# Nanobody mutations at the interface with pyrroloquinoline quinone biosynthesis protein D

The target was pyrroloquinoline quinone biosynthesis protein D from Micromonospora.

Target sequence: MTPDTVPSLKLDTRWRSFRGKVFIARGDQAFELSEVAAFVYKRIDGNRSIRQIGEELAGEYDIPVDEAVSDIVELLTDLASAGVIDVKSA

Starting nanobody, numbered sequentially along the chain: QVQLQESGGGSVQAGGSLKLSCAASGRPLSDFNVGWFRQAPGQDREFVATILTDGRTNYADSVKGRFTISRDNAKNTGYLQMNSLKPEDTAVYYCAAYAELSEKSGITQWYWGQGTQVTVSS

This is the structural model for those sequences.
């Protein structure tokens, strides 16, 4: 997984907001996302690369782009392992 | 994957007691925080109690002093002891198991049971 990777959502995932928190549902499982994780998740559209999402995260939270990209890679690794996203090489 | 099955629901008069059980299978319940939630008709699901992996407990204000959450890891089962029941406690009660995917991922995985009905008559 590299900054040029373009992530996409798996077809059987859905998200919703509940009591100010974002949840992803997949089968009988639900995944609660932190504010930052939700920001990133909402930008997974099959078009934006990790670098592009990282630039948006860096701007929104006033952090270095390299740090934002690193945080996104960690988050997406967890989401991919949970079967929520698909990460194919660009 | 962990599967959860609640039991112990039923009908009781106000002031009575019930003990709910949450049997887990597939993975050890000791890997998870355990929670109880409830949903009355036409209302959102409401937090009731949780017991963390380290044994700390938290309760909703509406049930403090009346409800006790516990777990028996050897039986892979969580419990909710409900005393001094009120008609307002009437709801479907759901067991939940939850844990972070990694220590700092910002993602919490939740598993839910199917629910057990508790009805408290005045």
């Amino acid at each position: 997984m590299t900054p040029d990777t373009v992530p996409s959502l798996k077809l059987d995932t859905r998200w919703r907001s509940f009591r100010g928190k974002v949840f992803i549902a997949r089968g009988d499982q639900a995944f609660e996302l932190s504010e930052v994780a939700a920001f990133v998740y909402k930008r997974i559209d099959g078009n934006r690369s990790i670098r592009q999402i990282g630039e948006e995260l860096a701007g929104e939270y006033d952090i270095p782009v390299d740090e934002a990209v690193s945080d996104i890679v960690e988050l997406l690794t967890d989401l991919a392992s949970a079967g929520v996203i698909d990460v194919k090489s660009a | 994957q962990v599967q959860l099955q609640e039991s112990g629901g039923g009908s009781v008069q106000a002031g009575g007691s019930l003990k709910l059980s949450c049997a887990a299978s597939g993975r050890p319940l000791s890997d998870f925080n355990v929670g109880w939630f409830r949903q009355a008709p036409g209302q959102d699901r409401e937090f009731v109690a949780t017991i963390l992996t380290d044994g700390r407990t938290n309760y909703a204000d509406s049930v403090k002093g009346r409800f006790t959450i516990s777990r028996d890891n050897a039986k892979n089962t969580g419990y909710l002891q409900m005393n001094s029941l009120k008609p307002e406690d009437t709801a479907v009660y759901y067991c939940a198991a939850y844990a972070e995917l990694s220590e700092k991922s910002g993602i919490t995985q939740w598993y839910w049971g199917q629910g057990t009905q508790v009805t408290v008559s005045s």

All structures and binding effects described here were computed rather than measured.

## CDR3 along the target's strand

Step 1 made Ile107Met and Tyr111Phe in the binder's CDR3 loop. Ile107 had nestled among target Phe31, Leu33, Leu75 and Leu79, and Tyr111 had rested against target Gln29. The mutations rendered the binder less sticky in the prediction than its parent, the best design so far. No reliable pose emerged to show why.

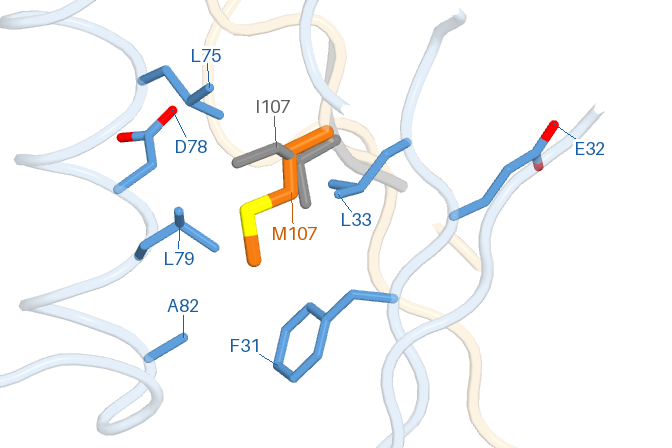
Ile107Met near target Phe31, Leu33, Leu75 and Leu79, with the old side chain gray, the new one orange and target residues blue. Only one of the repeated predictions is pictured each time, with dashes for its possible hydrogen bonds; the text counts only contacts that most of the models share.

Step 2 combined Trp110Arg and Tyr111Thr. Binder Trp110 had lain against target Ala30, paired with its backbone and hydrogen-bonded to target Glu32, while Tyr111 touched target Gln29. Following these mutations, the complex showed impaired predicted binding. Its geometry was uncertain, but losing two aromatic rings may have cost packing along the strand.

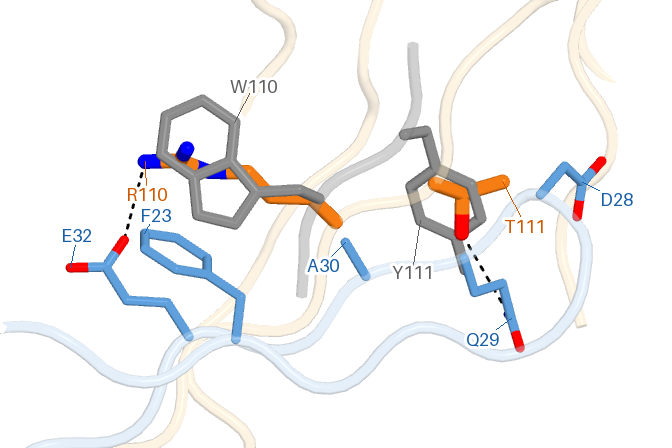
Trp110Arg and Tyr111Thr beside target Phe23, Gln29, Ala30 and Glu32.

Step 3 introduced Ile107Phe and Gln109Phe. Binder Ile107 had occupied the target's hydrophobic patch, and Gln109 had touched target Phe31 and hydrogen-bonded to Gln29. Computed binding was worse than the parent's. The binder could not be placed confidently, though crowding by the new rings was one possible cause.

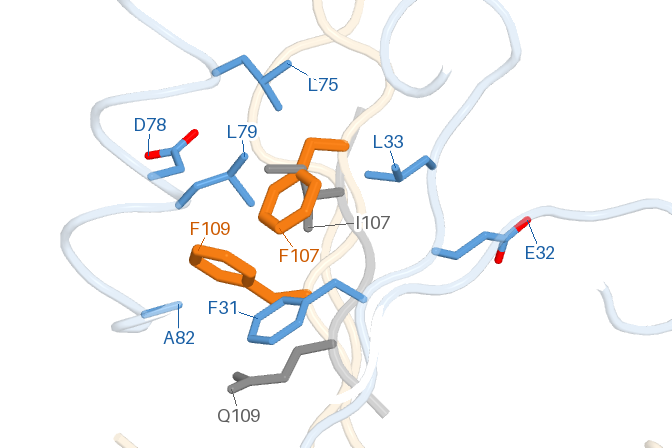
Ile107Phe and Gln109Phe with target Phe31, Leu33, Leu75 and Leu79.

Step 4 made Thr108Ile and Tyr111Asn. Binder Thr108 had shared a backbone hydrogen bond with target Glu32, and Tyr111 had leaned on target Gln29. The pair made the binder stickier in the model, and this became the parent. Ile108 kept the backbone bond and added packing against Glu32, while Asn111 replaced binder Gln109 as the hydrogen-bond partner of Gln29. Binder Trp112 also gained a backbone bond with target Asp28. Longer strand pairing probably helped, but neither mutation could be credited alone.

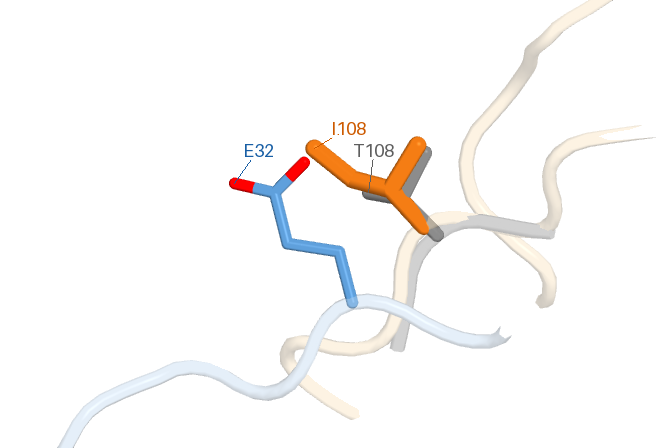
Thr108Ile beside target Glu32.

## Between the strand and the helix

Step 5 tried Leu101Trp and Gln109Asp. Both original residues had touched target Phe31, and Leu101 also met Asp78 on the target's helix. Following the change, modelled binding was severely impaired. There was no dependable pose, so the bulk of tryptophan and an added negative charge near an acidic surface remained only suspects.

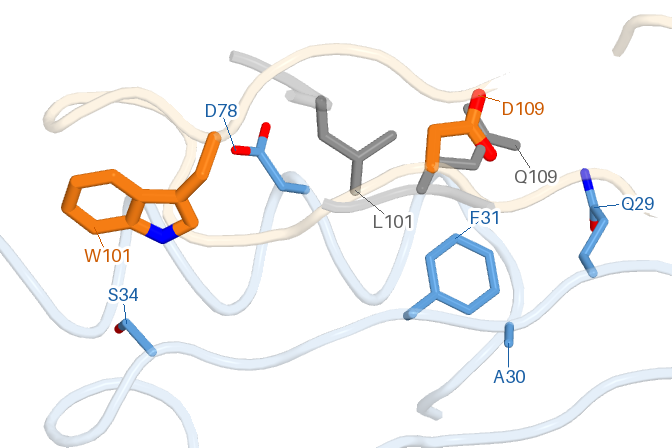
Leu101Trp and Gln109Asp, overlaid on the parent's pose, with target Gln29, Phe31 and Asp78.

Step 6 paired Lys104His with Ile108Tyr. Binder Lys104 had formed a salt bridge with target Glu74, and Ile108 had held target Glu32 through backbone bonding and packing. Predicted binding was far worse than the parent's. The new contacts were unresolved, but tyrosine may have fitted poorly where the smaller isoleucine sat.

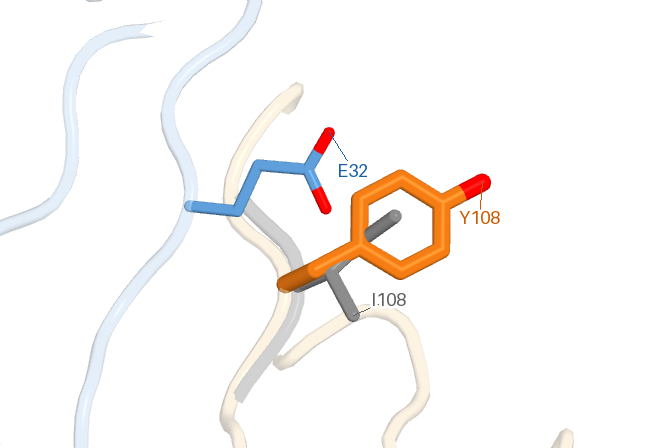
Ile108Tyr beside target Glu32.

Step 7 made Leu101Arg and Ser105Arg. Binder Leu101 had contacted target Phe31 and Asp78, and Ser105 had touched and hydrogen-bonded to that aspartate. The arginines rendered the binder far less sticky in the prediction, with no trustworthy pose. Their charge complemented Asp78, so their length or the loss of leucine's packing may have mattered more.

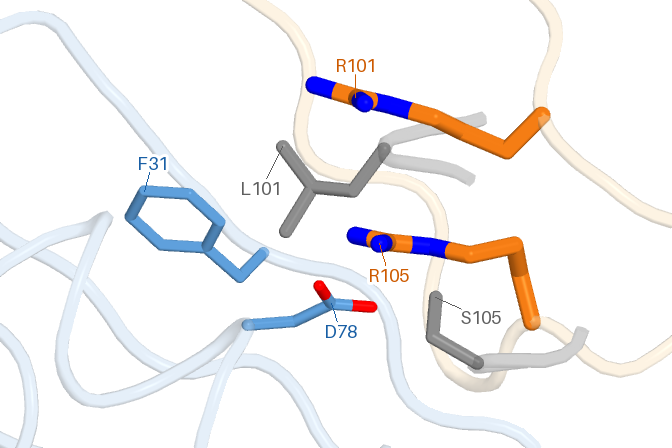
Leu101Arg and Ser105Arg, overlaid on the parent's pose, with target Phe31 and Asp78.

Step 8 introduced Gly106Glu and Ile107Val. Binder Gly106 had bonded backbone to backbone with target Ser34, and Ile107 had contacted target Phe31, Leu33, Leu75 and Leu79. Following these mutations, the complex showed improved predicted binding, and both were carried forward. Glu106 kept the backbone bond and added another hydrogen bond to Ser34. Val107 retained the patch except Leu75, while binder Ser105 let go of target Asp78. The extra bond, perhaps with an easier fit for valine, apparently outweighed those losses.

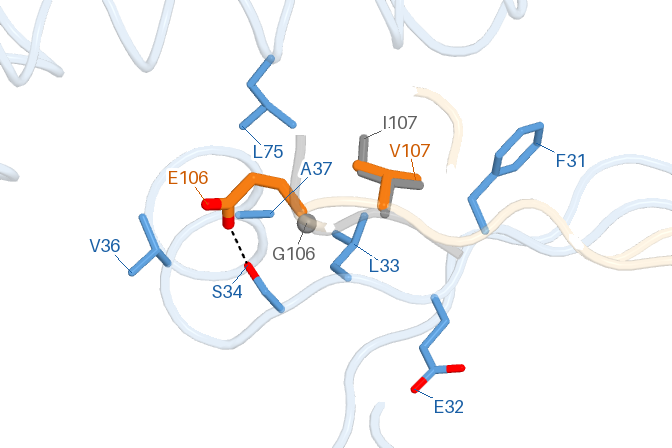
Gly106Glu and Ile107Val with target Phe31, Leu33, Ser34 and Leu75.

## Around target Gln29 and Glu32

Step 9 made Ile108Lys and Gln109Arg. Binder Ile108 had packed and backbone-paired with target Glu32, and Gln109 had rested on target Phe31. Computed binding was worse than that of the new parent. Lys108 preserved both Glu32 contacts without forming a salt bridge. Arg109 kept Phe31 and also touched and hydrogen-bonded to target Gln29, which lost its bond to binder Asn111. Framework Arg45 gained a backbone hydrogen bond to target Arg19. These exchanges did not explain the decline.

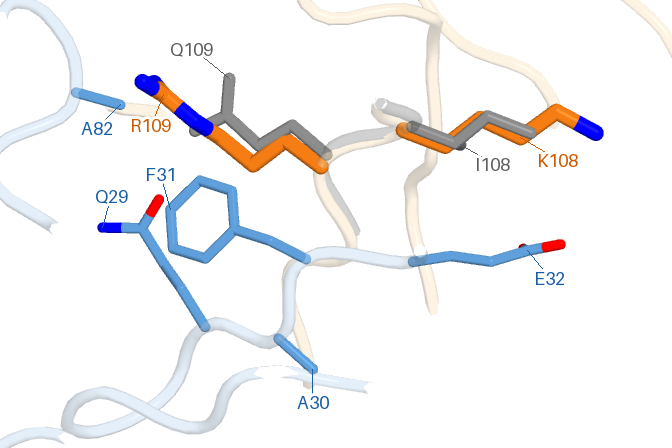
Ile108Lys and Gln109Arg with target Gln29, Phe31, Glu32 and Ala82.

Step 10 combined Lys104Ala, Glu106Thr, Ile108Tyr and Trp110Asn. The first three positions had engaged target Glu74, Ser34 and Glu32, respectively, and Trp110 had held target Ala30 and Glu32. The set left the modelled binder far less sticky. No pose was convincing and no single cause could be isolated, although this was the second large drop involving Tyr108.

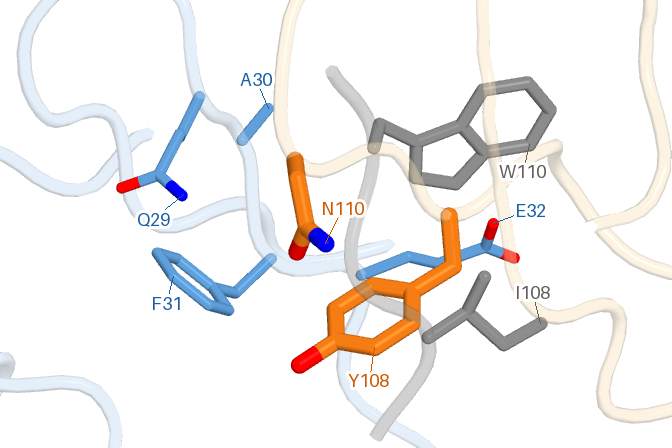
Ile108Tyr and Trp110Asn, overlaid on the parent's pose, with target Ala30, Phe31 and Glu32.

Step 11 paired Lys104His with Gln109Arg, replacing the binder's salt-bridge partner for target Glu74 and a contact with target Phe31. Afterwards, the complex showed essentially unchanged predicted binding, and the parent stayed. His104 made no lasting contact, Arg109 again took target Gln29 from binder Asn111, and binder Glu106 settled against target Ser34. The salt bridge seemed dispensable or compensated, which pointed toward Tyr108 as the problem in step 6.

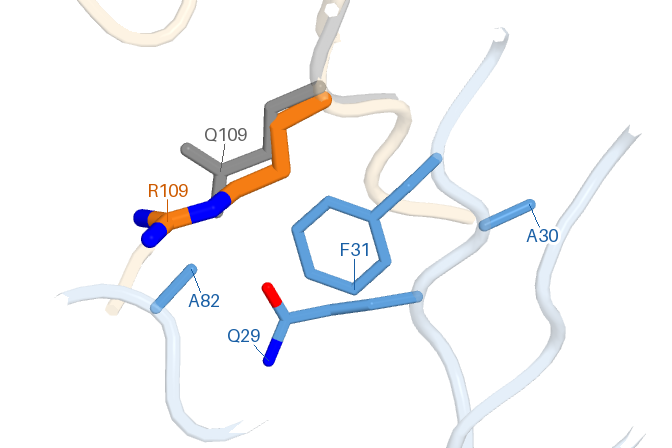
Gln109Arg beside target Gln29, Ala30 and Phe31.

## Target Ser34 and the acidic helix

Step 12 made Leu101Phe and Glu106Arg. In this parent Leu101 had touched target Asp78, and Glu106 had bonded to target Ser34 through backbone and side chain. Predicted binding was worse than the parent's. Phe101 reached target Phe31, Asp78 and Ala82. Arg106 formed a salt bridge with target Asp71 but kept only the backbone bond to Ser34, and binder Val107 lost target Leu79. The new contacts may have been worth less than those surrendered.

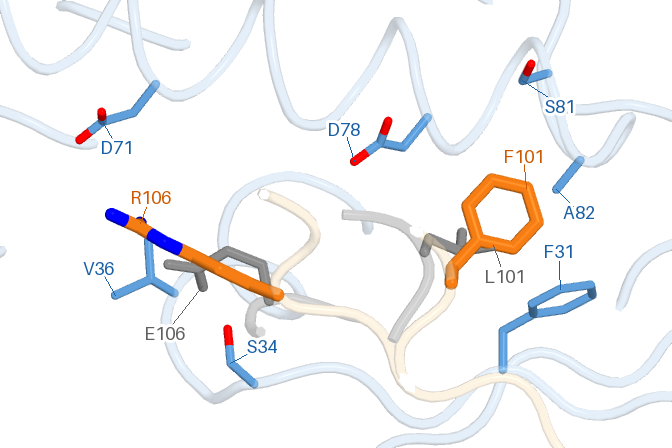
Leu101Phe and Glu106Arg with target Phe31, Ser34, Asp71, Asp78 and Ala82.

Step 13 introduced Ser102Gly and Glu106Lys, whose predecessors had hydrogen-bonded to target Asp78 and Ser34, respectively. These rendered the binder less sticky in the computation. Gly102 only grazed Asp78. Lys106 held Ser34 through its backbone, bonded to the backbone of target Asp71, formed a salt bridge with target Glu74 and touched target Leu75. Losing the serine's bond, or loosening the loop with glycine, may have outweighed these gains.

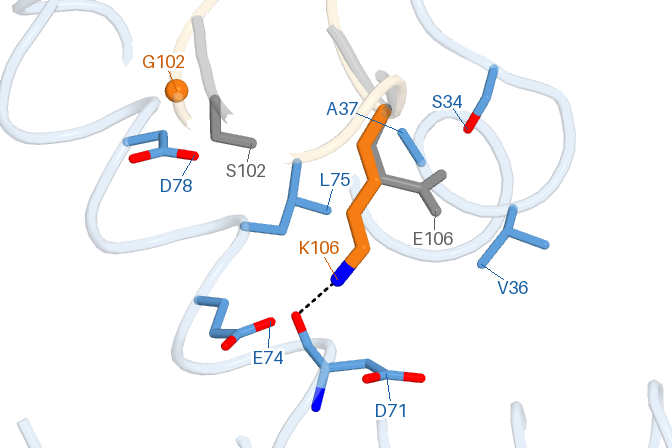
Ser102Gly and Glu106Lys with target Ser34, Asp71, Glu74 and Asp78.

## Across the CDR3 loop

Step 14 combined Glu106Arg, Gln109Trp, Trp110Phe and Asn111Ser. The original residues had run along target Ser34, Phe31, Ala30 and Gln29, in that order, with Trp110 also bonding to target Glu32. Following the mutations, modelled binding was greatly impaired. Placement was unreliable, but disturbing several side-chain hydrogen bonds at once was a plausible cause.

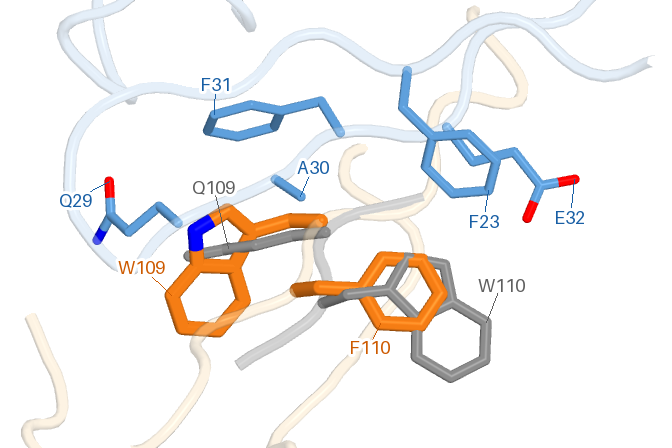
Gln109Trp and Trp110Phe with target Phe23, Ala30, Phe31 and Glu32.

Step 15 made Glu100Pro, Glu103Pro, Ile108Lys and Gln109Arg. Neither binder glutamate had touched the target consistently, while Ile108 and Gln109 had contacted target Glu32 and Phe31. Predicted binding was better than the parent's, and all four mutations were kept.

The prolines made no steady contact either. Lys108 and Arg109 preserved the old contacts, and Arg109 took over the bond to target Gln29 from binder Asn111. Framework Phe37 and Phe47 met target Phe18 and Arg19, respectively. Binder Ser105 replaced Ser102 in bonding to target Asp78, and binder Lys104 lost its salt bridge. Step 9 had tested Lys108 and Arg109 on the same parent, so the two proline mutations together made the difference. They may have stiffened the loop, removed repulsion from the target's acidic surface, or both.

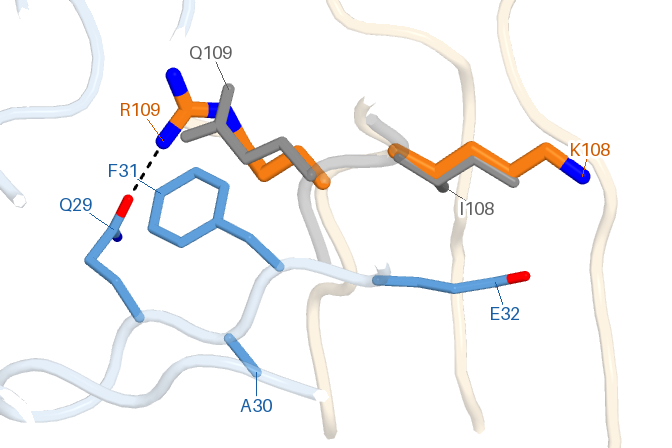
Ile108Lys and Gln109Arg with target Gln29, Ala30, Phe31 and Glu32.

Step 16 tried Val107Ile and Lys108Glu. Binder Val107 had sat against target Phe31, Leu33 and Leu79, and Lys108 had packed and backbone-paired with target Glu32. The pair rendered the binder far less sticky in the prediction, and no clear pose emerged. Earlier parents had accommodated Ile107, so repulsion between Glu108 and target Glu32 seemed the likelier cause.

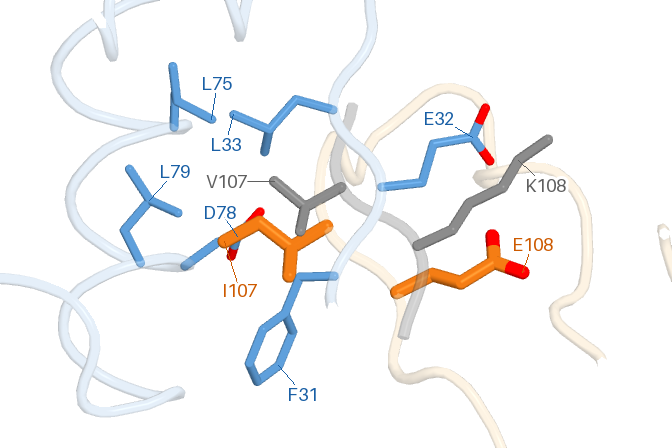
Val107Ile and Lys108Glu with target Phe31, Glu32, Leu33 and Leu79.

## The whole interface

The best design came from step 15: QVQLQESGGGSVQAGGSLKLSCAASGRPLSDFNVGWFRQAPGQDREFVATILTDGRTNYADSVKGRFTISRDNAKNTGYLQMNSLKPEDTAVYYCAAYAPLSPKSEVKRWNWGQGTQVTVSS

It carried Glu100Pro, Glu103Pro, Gly106Glu, Ile107Val, Thr108Lys, Gln109Arg and Tyr111Asn. Its predicted binding was far better than that of the starting nanobody, with moderate confidence in the modelled interface.

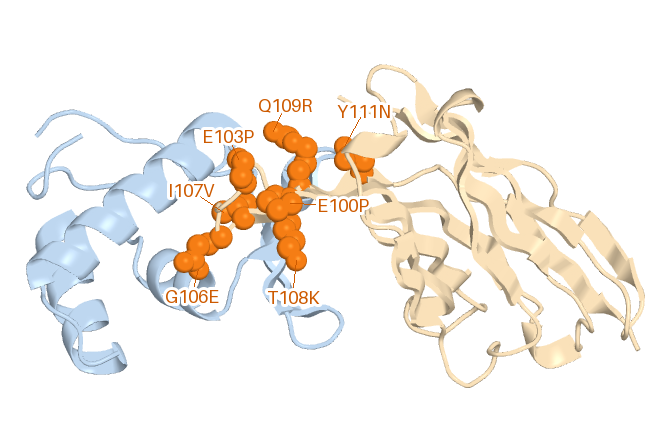
The final complex, with the target pale blue, the binder pale orange and side chains that differ from the start as orange spheres.

The predictions favored a CDR3 that paired its backbone at 106, 108 and 110 with target Ser34, Glu32 and Ala30. Along that stretch, they favored glutamate at 106 for a second bond to Ser34, a compact branched residue at 107 for the hydrophobic patch, tryptophan at 110 against target Phe23, Ala30 and Glu32, and a hydrogen-bonding side chain at 109 or 111 for target Gln29. Binder Leu101 and Ser105 attended to target Asp78, while framework Phe37, Arg45 and Phe47 covered target Phe18 and Arg19. The binder's Lys108 and Arg109 pair was favored only alongside prolines at 100 and 103.

The predictions disfavored variants with tyrosine or glutamate at 108, methionine or phenylalanine at 107, larger residues at 101, basic residues at 106, aromatic or acidic residues at 109, or a replacement for Trp110. Each of these came with other mutations, so the case for avoiding any one remained an inference.